# Substitutions in a minibinder against a DUF4288 domain-containing protein

The target is a DUF4288 domain-containing protein from Gammaproteobacteria.

Target sequence: MNESDWKLYSALRPLAHERLCIRIMEEVERIVLDKSLVAYERIEASEERLKAGQQELYWAFGVFRHSRNEAPAHLLGLCTHELVSAEELAGFSAETQTWIKECLAHREIHGIEDLEAE

Starting minibinder sequence: MNKKLLKYFSIFLSGKLYKLSTKRLKKMRSDLKIIKKELEEFIEKNKDSGDEDALNSADIQISNAEILLNEIEKILKANQ

This is the structural model for those sequences.
Amino acid sequence: MNESDWKLYSALRPLAHERLCIRIMEEVERIVLDKSLVAYERIEASEERLKAGQQELYWAFGVFRHSRNEAPAHLLGLCTHELVSAEELAGFSAETQTWIKECLAHREIHGIEDLEAE
Amino acid sequence: MNKKLLKYFSIFLSGKLYKLSTKRLKKMRSDLKIIKKELEEFIEKNKDSGDEDALNSADIQISNAEILLNEIEKILKANQ
């Protein structure tokens, strides 16, 4: 990753983190306000969504260090979790954009079911 | 990127490694160690070639394999 991409990634990290936190909290708020659920069901669903949100934070951020060696893998992870806008991705070098787009296209083909069938 | 590495890494990025059987995780660990060794040998053989793009790609793939191996080892130990 060249220096320009490193600086963009480093600036993007805290923004993407806040976006994920907001996404999680908005979904929990939606559950809290869901009048089709009785109050106890809203408690249980909110707790489950928060636990799932903590897992999302771990896989999108907790497994990565803020390091130049891990930055490309982390950027790919941020794109996988839809935490990077198309405009922000367009600010990266052509090499980085191409690599991210190729990895995302290839990822859409594979899942657990495909792996277990092999 | 190595196709098998990309497949395994996509499962990791989706947070689904913990759903895989111990047998499958052990196979993935073995595959990743082989892939990592092959990439390290590629770098050693080509370090003076001037092909920075290929060497940088190999370095990124090694880093991805190491992240994935570390997480697989954590899950395997937790399953014992």

All the structures and binding outcomes described here come from computation, and none has been measured.

## I11Q

The binder with I11Q should bind the target less avidly than the starting design. The substitution puts a polar amide in place of a branched hydrocarbon in the binder's first helix. Neither design can be placed on the target with confidence, so there are no contacts to explain the difference. Ile11 stays.

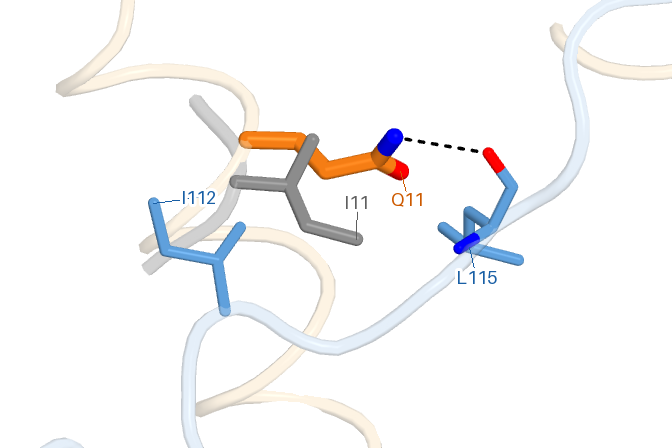
I11Q near target Ile112 and Leu115, with the old side chain in gray, the new one in orange and the target's residues in blue. Each close-up shows one of several predicted models, with close polar atoms joined by dashes; the text follows the consensus of the predictions, so the two can differ.

## S14D

For the S14D variant, binding to the target probably improves. The binder now takes up a defined position, with Asp14 in its first helix forming a salt bridge to target Arg107. That charge pair may help settle this particular sequence, although the start offers no reliable contacts for comparison. S14D is carried forward.

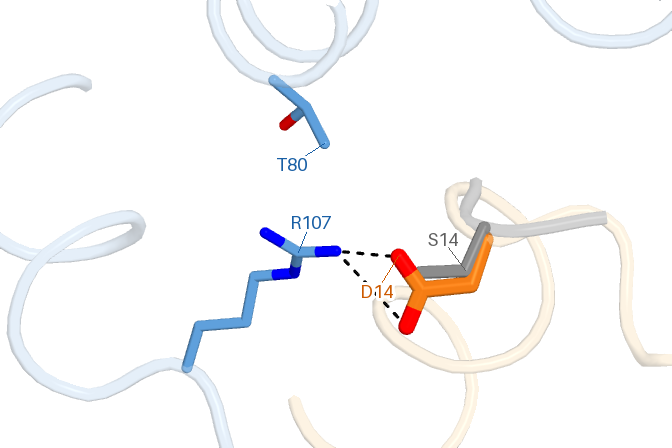
S14D with target Thr80 and Arg107.

## F9I+E71D

Predicted binding after F9I+E71D is much weaker than for the best design so far. Beforehand, Phe9 in the binder's first helix rests on target Ala73 and Leu76, while Glu71 in its third helix lies against target Tyr58 and Trp59 and hydrogen-bonds to the tyrosine. Afterward, the complex has no dependable geometry. Both new side chains are shorter and may fall short of their partners, but their effects cannot be separated. Neither is kept.

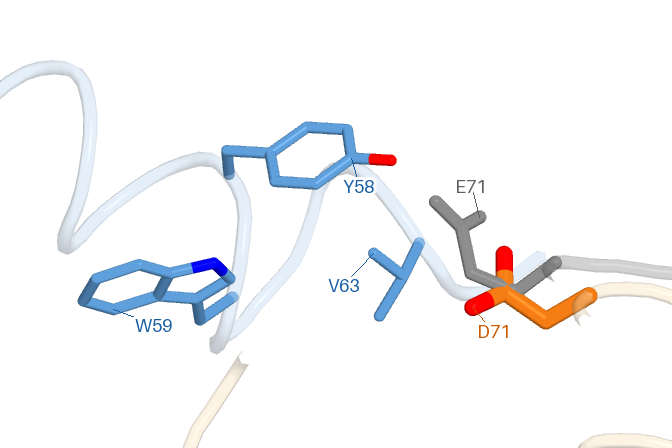
E71D with target Tyr58, Trp59 and Val63.

## L6H

L6H, in the binder's first helix, is predicted to disfavor binding. Leu6 sits against target Cys103 and His106, and with histidine in its place the binder's position becomes uncertain. A flat, polar ring is plausibly a poor replacement for leucine's aliphatic surface here, and Leu6 is retained.

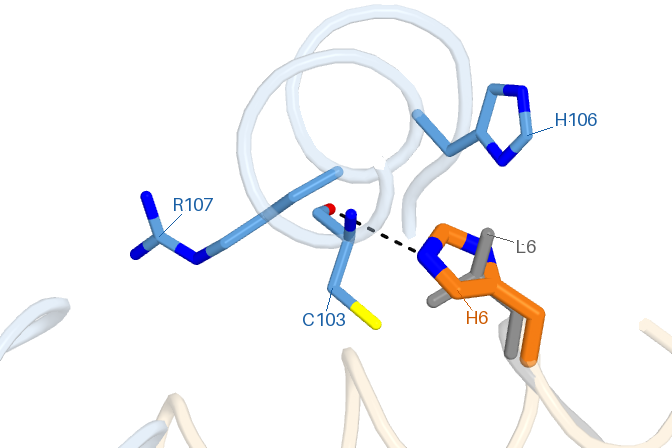
L6H beside target Cys103, His106 and Arg107.

## L20E

The binder with L20E should hold the target less tightly than the best design so far. Leu20, in the loop after the binder's first helix, makes hydrophobic contact with target Ile112 and Leu115, whereas the glutamate variant finds no convincing placement. A carboxylate would presumably have to shed water against these side chains with nothing to pair with. Leucine stays.

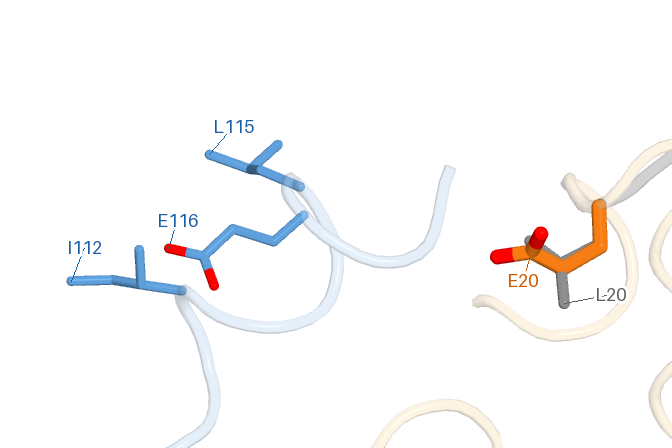
L20E with target Ile112, Leu115 and Glu116.

## N64M

For the N64M variant, binding probably improves a great deal. The contacts do not explain why: Asn64, in the binder's third helix, only grazes target Ala73 and Trp99, and so does Met64. Methionine is less polar and a better helix former than asparagine, so it may stabilize the binder itself, but that is conjecture. N64M joins S14D in the best design so far.

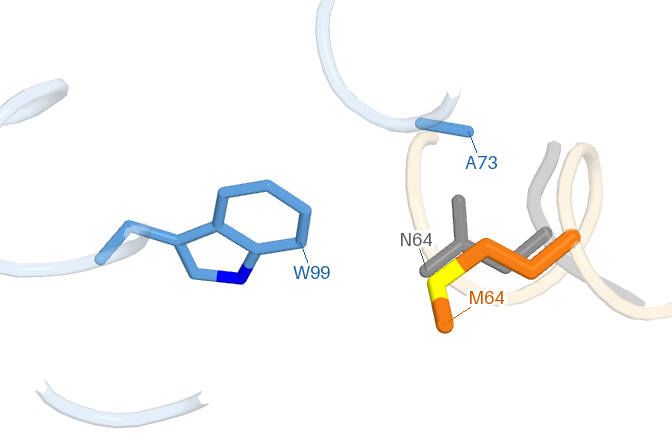
N64M near target Ala73 and Trp99.

## K3R

Modelled binding after K3R is about the same. Lys3, early in the binder's first helix, just brushes target His106, and arginine makes no lasting contact with the target. Exchanging one long cation for another at the edge of the interface seems to matter little, and the substitution is not taken up.

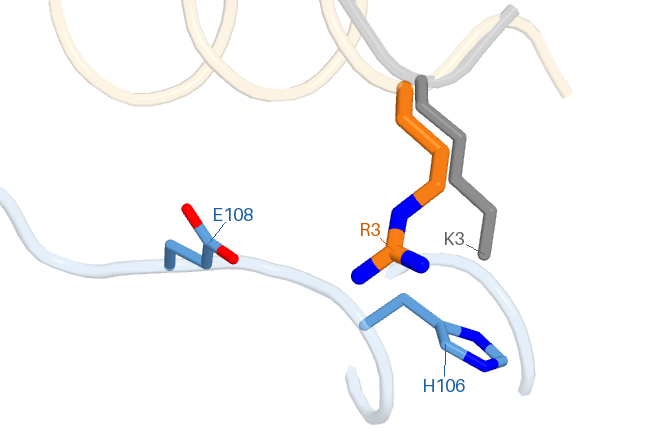
K3R with target His106 and Glu108.

## K3E

K3E is expected to have a roughly neutral influence on binding. Glutamate gives up the lysine's glancing contact with target His106 and finds no other partner. Elsewhere, binder Lys16 leaves target Ile112, and binder Arg24 loses its hydrogen bond to the backbone of target Glu118, at no evident cost. Since either charge is tolerated, position 3 probably contributes little. Lys3 remains.

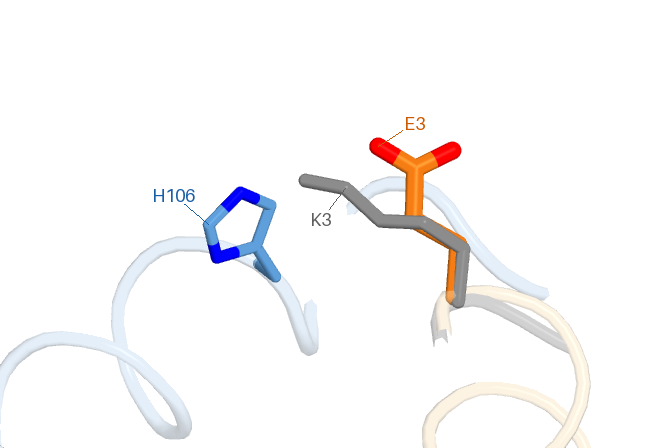
K3E beside target His106.

## I67W

The binder with I67W should bind far less avidly than the best design so far. Ile67, in the binder's third helix, fits against target Phe64 and Glu70. Tryptophan keeps Phe64 but trades Glu70 for target Val63, touching it and hydrogen-bonding to its backbone. Despite that new bond, the indole is probably the wrong size or shape for a site that accommodates a compact, branched side chain. The substitution is dropped.

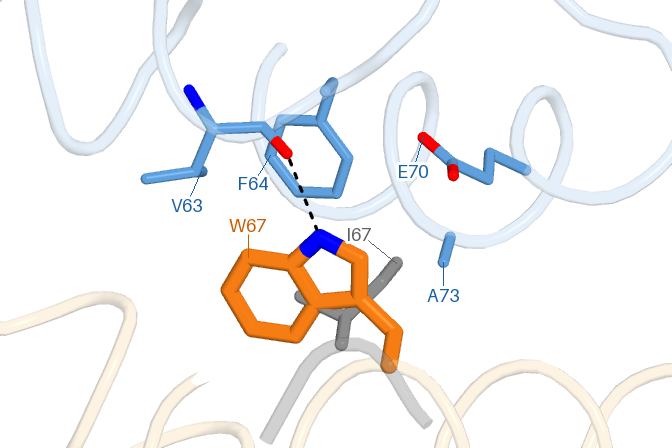
I67W among target Val63, Phe64, Glu70 and Ala73.

## S10R+K74R

For the S10R+K74R variant, binding probably deteriorates. In the binder's first helix, Ser10 lies against target Arg107, whereas Arg10 hydrogen-bonds to the backbone of target Cys103 and His106. In the third helix, Arg74 keeps the lysine's hydrogen bond to target Tyr58 and also leans on that residue.

Meanwhile, binder Asp14 loses its salt bridge to target Arg107, and binder Lys7 and Lys16 part from target His110 and Ile112, respectively. A new positive charge near Arg107 may disturb this stretch of the interface, though either substitution could be responsible. Both are set aside.

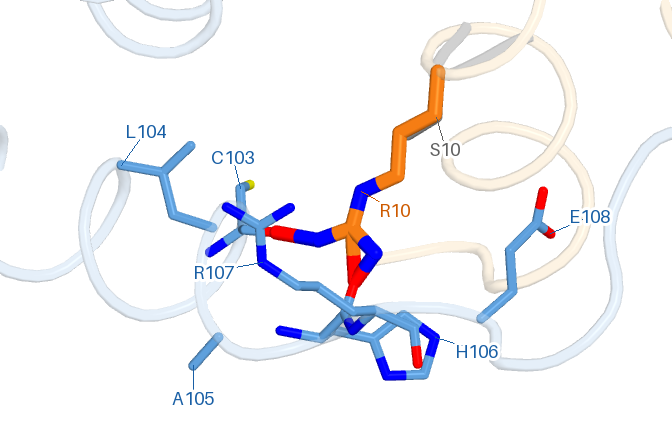
S10R with target Cys103, His106, Arg107 and their neighbors.

## D14P

Computed binding after D14P is essentially unchanged. Proline cannot make the aspartate's salt bridge to target Arg107 and only skims target His81. The charge pair thus appears dispensable in this background, and proline may be tolerated because position 14 lies near the end of the binder's first helix. Asp14 stays.

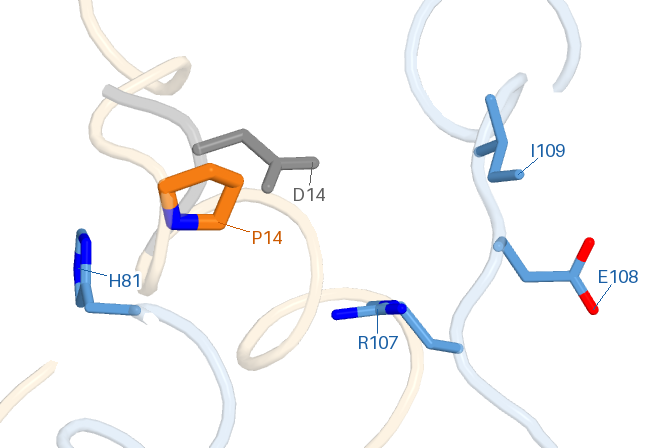
D14P near target His81, Arg107, Glu108 and Ile109.

## I67H

I67H, in the binder's third helix, is predicted to disfavor binding strongly. Histidine touches target Phe64 and Glu70, as isoleucine does, and adds a hydrogen bond to Glu70. Further away, binder Leu6 gains a contact and binder Ser10 a hydrogen bond with target Arg107, while binder Lys16 leaves target Ile112.

These contacts alone hardly account for so large a loss. Taken with the tryptophan result, it suggests that the site prefers an aliphatic side chain to a flat ring bearing a polar group. Ile67 is retained.

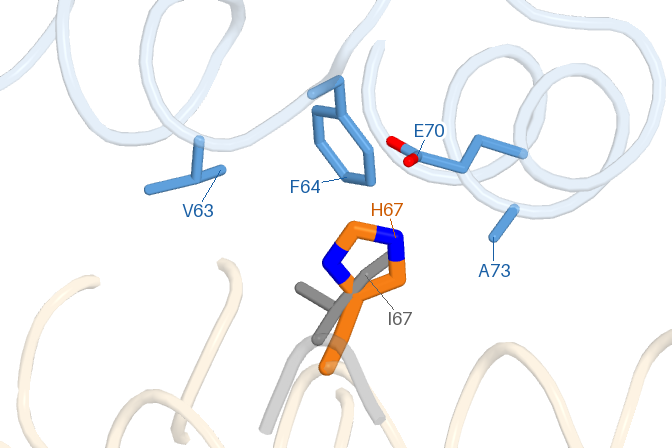
I67H among target Val63, Phe64, Glu70 and Ala73.

## S21A

The binder with S21A should bind about as avidly as the best design so far. Ser21, in the binder's loop, hydrogen-bonds to target Glu116 through both its backbone and its side chain, while alanine has no persistent partner. Such bonds may be worth little when water can replace them. The substitution is not carried forward.

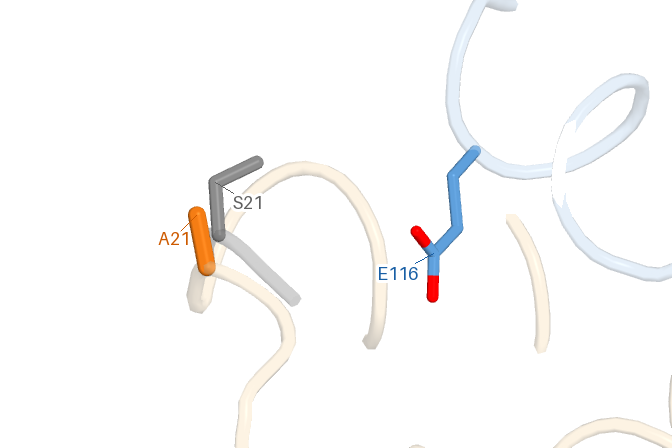
S21A beside target Glu116.

## L20N

For the L20N variant, binding probably weakens. Asparagine gives up the leucine's contacts with target Ile112 and Leu115 and makes no stable ones of its own. Binder Lys16 also comes off Ile112, and binder Arg24 loses its hydrogen bond to the backbone of target Glu118. A neutral polar residue thus fares poorly here, as a charged one does, which points to the loss of hydrophobic contact as the common cause. Leu20 stays.

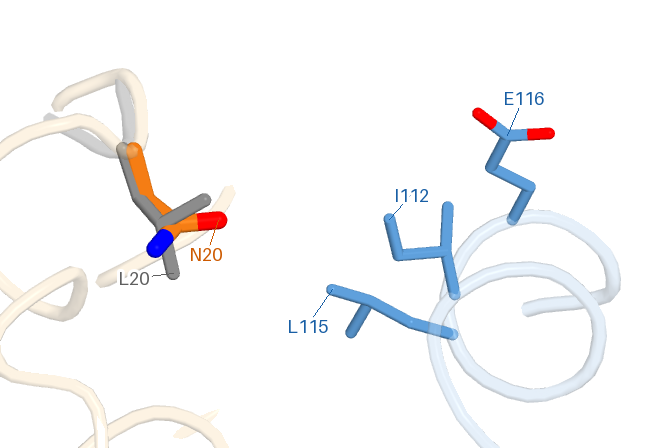
L20N with target Ile112, Leu115 and Glu116.

## S10F

Predicted binding after S10F is stronger. Ser10, in the binder's first helix, reaches only target Arg107. Phenylalanine keeps that contact and extends to target Leu76, Thr80, Cys103 and Leu104. The ring seems to fill a largely nonpolar hollow between target helices, which serine is too small to occupy and which would ill suit a charged arginine. The best design so far now carries S10F+S14D+N64M.

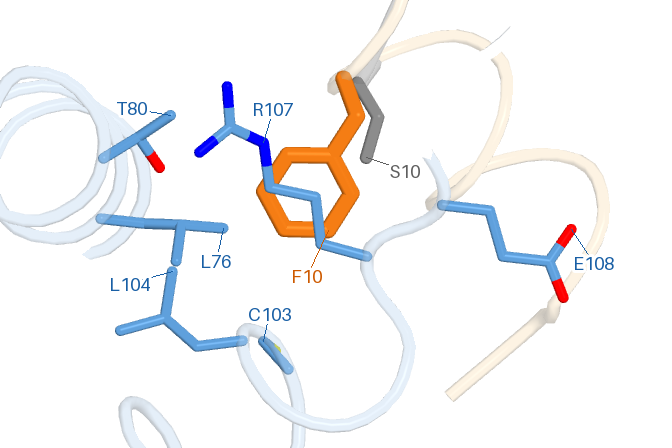
S10F among target Leu76, Thr80, Cys103, Leu104 and Arg107.

## S63N+E71Y

S63N+E71Y, both in the binder's third helix, is expected to disfavor binding. Asn63 keeps the serine's hydrogen bond to the backbone of target Asn69 and also nestles against that residue. Tyr71 retains the glutamate's contacts with target Tyr58 and Val63 and adds target Trp59, but it no longer hydrogen-bonds to Tyr58, and neither does binder Lys74.

Binder Phe12 and Met64 gain contacts with target Phe64 and Trp99, respectively. The extra packing may fail to repay the lost hydrogen bonds, although neither substitution is tested alone. The pair is dropped.

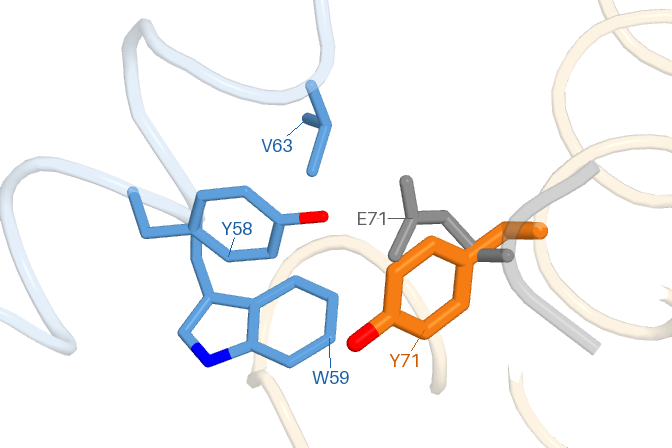
E71Y with target Tyr58, Trp59 and Val63.

## D14S

The binder with D14S should bind about as well as the best design so far. Restoring serine removes the salt bridge to target Arg107 and leaves only a marginal contact with target Trp59. Binder Leu20 picks up target Glu116, and binder Lys74 loses its hydrogen bond to target Tyr58. As with proline, the early advantage of aspartate seems to fade once other substitutions are present. Asp14 is nevertheless kept.

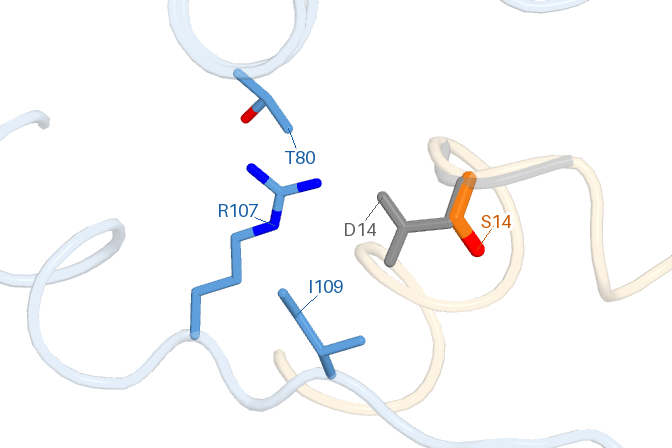
D14S near target Thr80, Arg107 and Ile109.

## I67W+E71W

For the I67W+E71W variant, binding probably deteriorates sharply. In the binder's third helix, Trp67 adds target Val63 to the isoleucine's partners, Phe64 and Glu70. Trp71 touches only Val63, losing the glutamate's packing and hydrogen bond with target Tyr58.

The changes spread to binder Phe10, which comes away from target Leu76, Cys103 and Leu104. New contacts from binder Met1, Asn56 and Met64 to target Cys103, Glu95 and Trp99, respectively, do not compensate. The two bulky rings may shift the binder enough to unseat Phe10. Neither is kept.

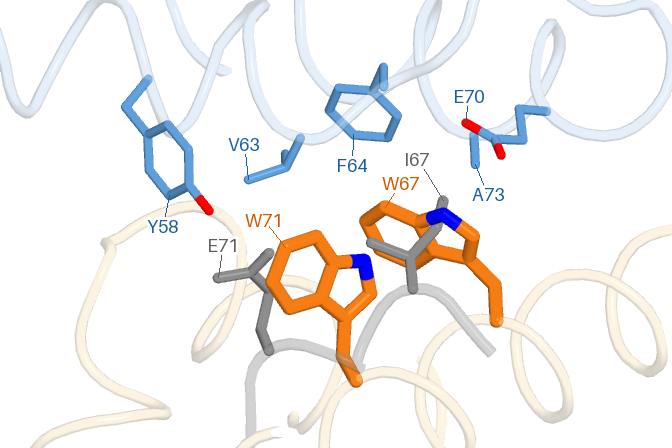
I67W+E71W with target Tyr58, Val63, Phe64 and Glu70.

## F12M+Y18D

Modelled binding after F12M+Y18D is stronger. Met12, in the binder's first helix, lies on target Trp59 and Val63 just as phenylalanine does, and Asp18 in the binder's loop keeps the tyrosine's contact with Trp59. Binder Leu17 now reaches Trp59 too, while binder Lys74 loses its hydrogen bond to target Tyr58. Removing two aromatic rings may let the loop settle around the tryptophan, but the gain cannot be assigned to either substitution. Both are carried forward.

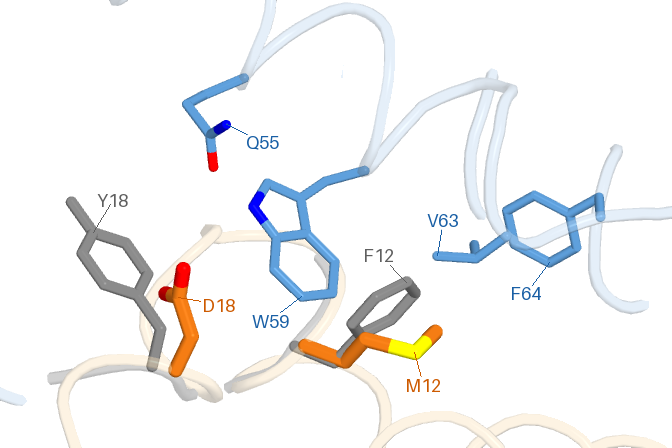
F12M+Y18D with target Gln55, Trp59, Val63 and Phe64.

## The final design: S10F+F12M+S14D+Y18D+N64M

This design is the best overall. It is predicted to bind far better than the start, and its interface is modelled with confidence.

Final sequence: MNKKLLKYFFIMLDGKLDKLSTKRLKKMRSDLKIIKKELEEFIEKNKDSGDEDALNSADIQISMAEILLNEIEKILKANQ

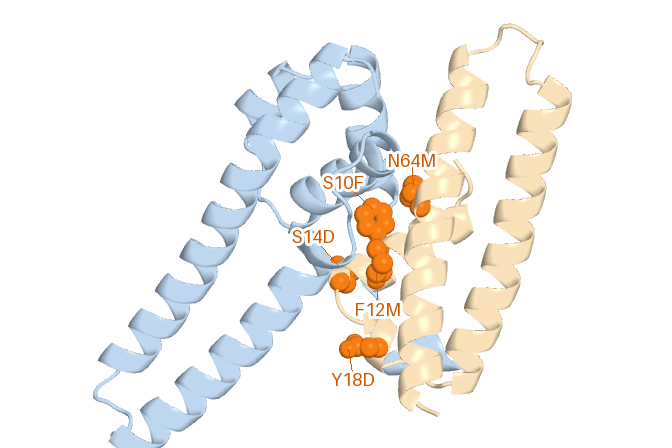
The whole final complex, with the target in pale blue, the binder in pale orange and the side chains that differ from the start as orange spheres.

## What this target wants from a binder

The predictions favor a hydrophobic face on the binder's first helix. The clearest case is Phe10, set among target Leu76, Thr80, Cys103, Leu104 and Arg107. Beside it, binder Leu6 covers target Cys103, and binder Phe9, changed only as part of a pair, meets target Phe64, Ala73 and Leu76. In the binder's loop, position 20 does better with leucine against target Ile112 and Leu115 than with a polar or acidic residue. Around target Trp59, binder Met12 and Asp18 are favored together over the two aromatics.

On the binder's third helix, the predictions favor compact, aliphatic Ile67 against target Val63, Phe64 and Glu70. They also strongly favor Met64, although it makes little direct contact. Binder Glu71, hydrogen-bonded to target Tyr58, looks worth keeping, with the caveat that it is never changed alone. Binder positions 3 and 21 tolerate the substitutions tried, as does position 14 in the improved designs.

The substitutions to avoid are tryptophan or histidine at binder position 67 and polar replacements for the binder's Leu6, Ile11 and Leu20. In these models, an added hydrogen bond does not make up for losing a well-fitted nonpolar side chain.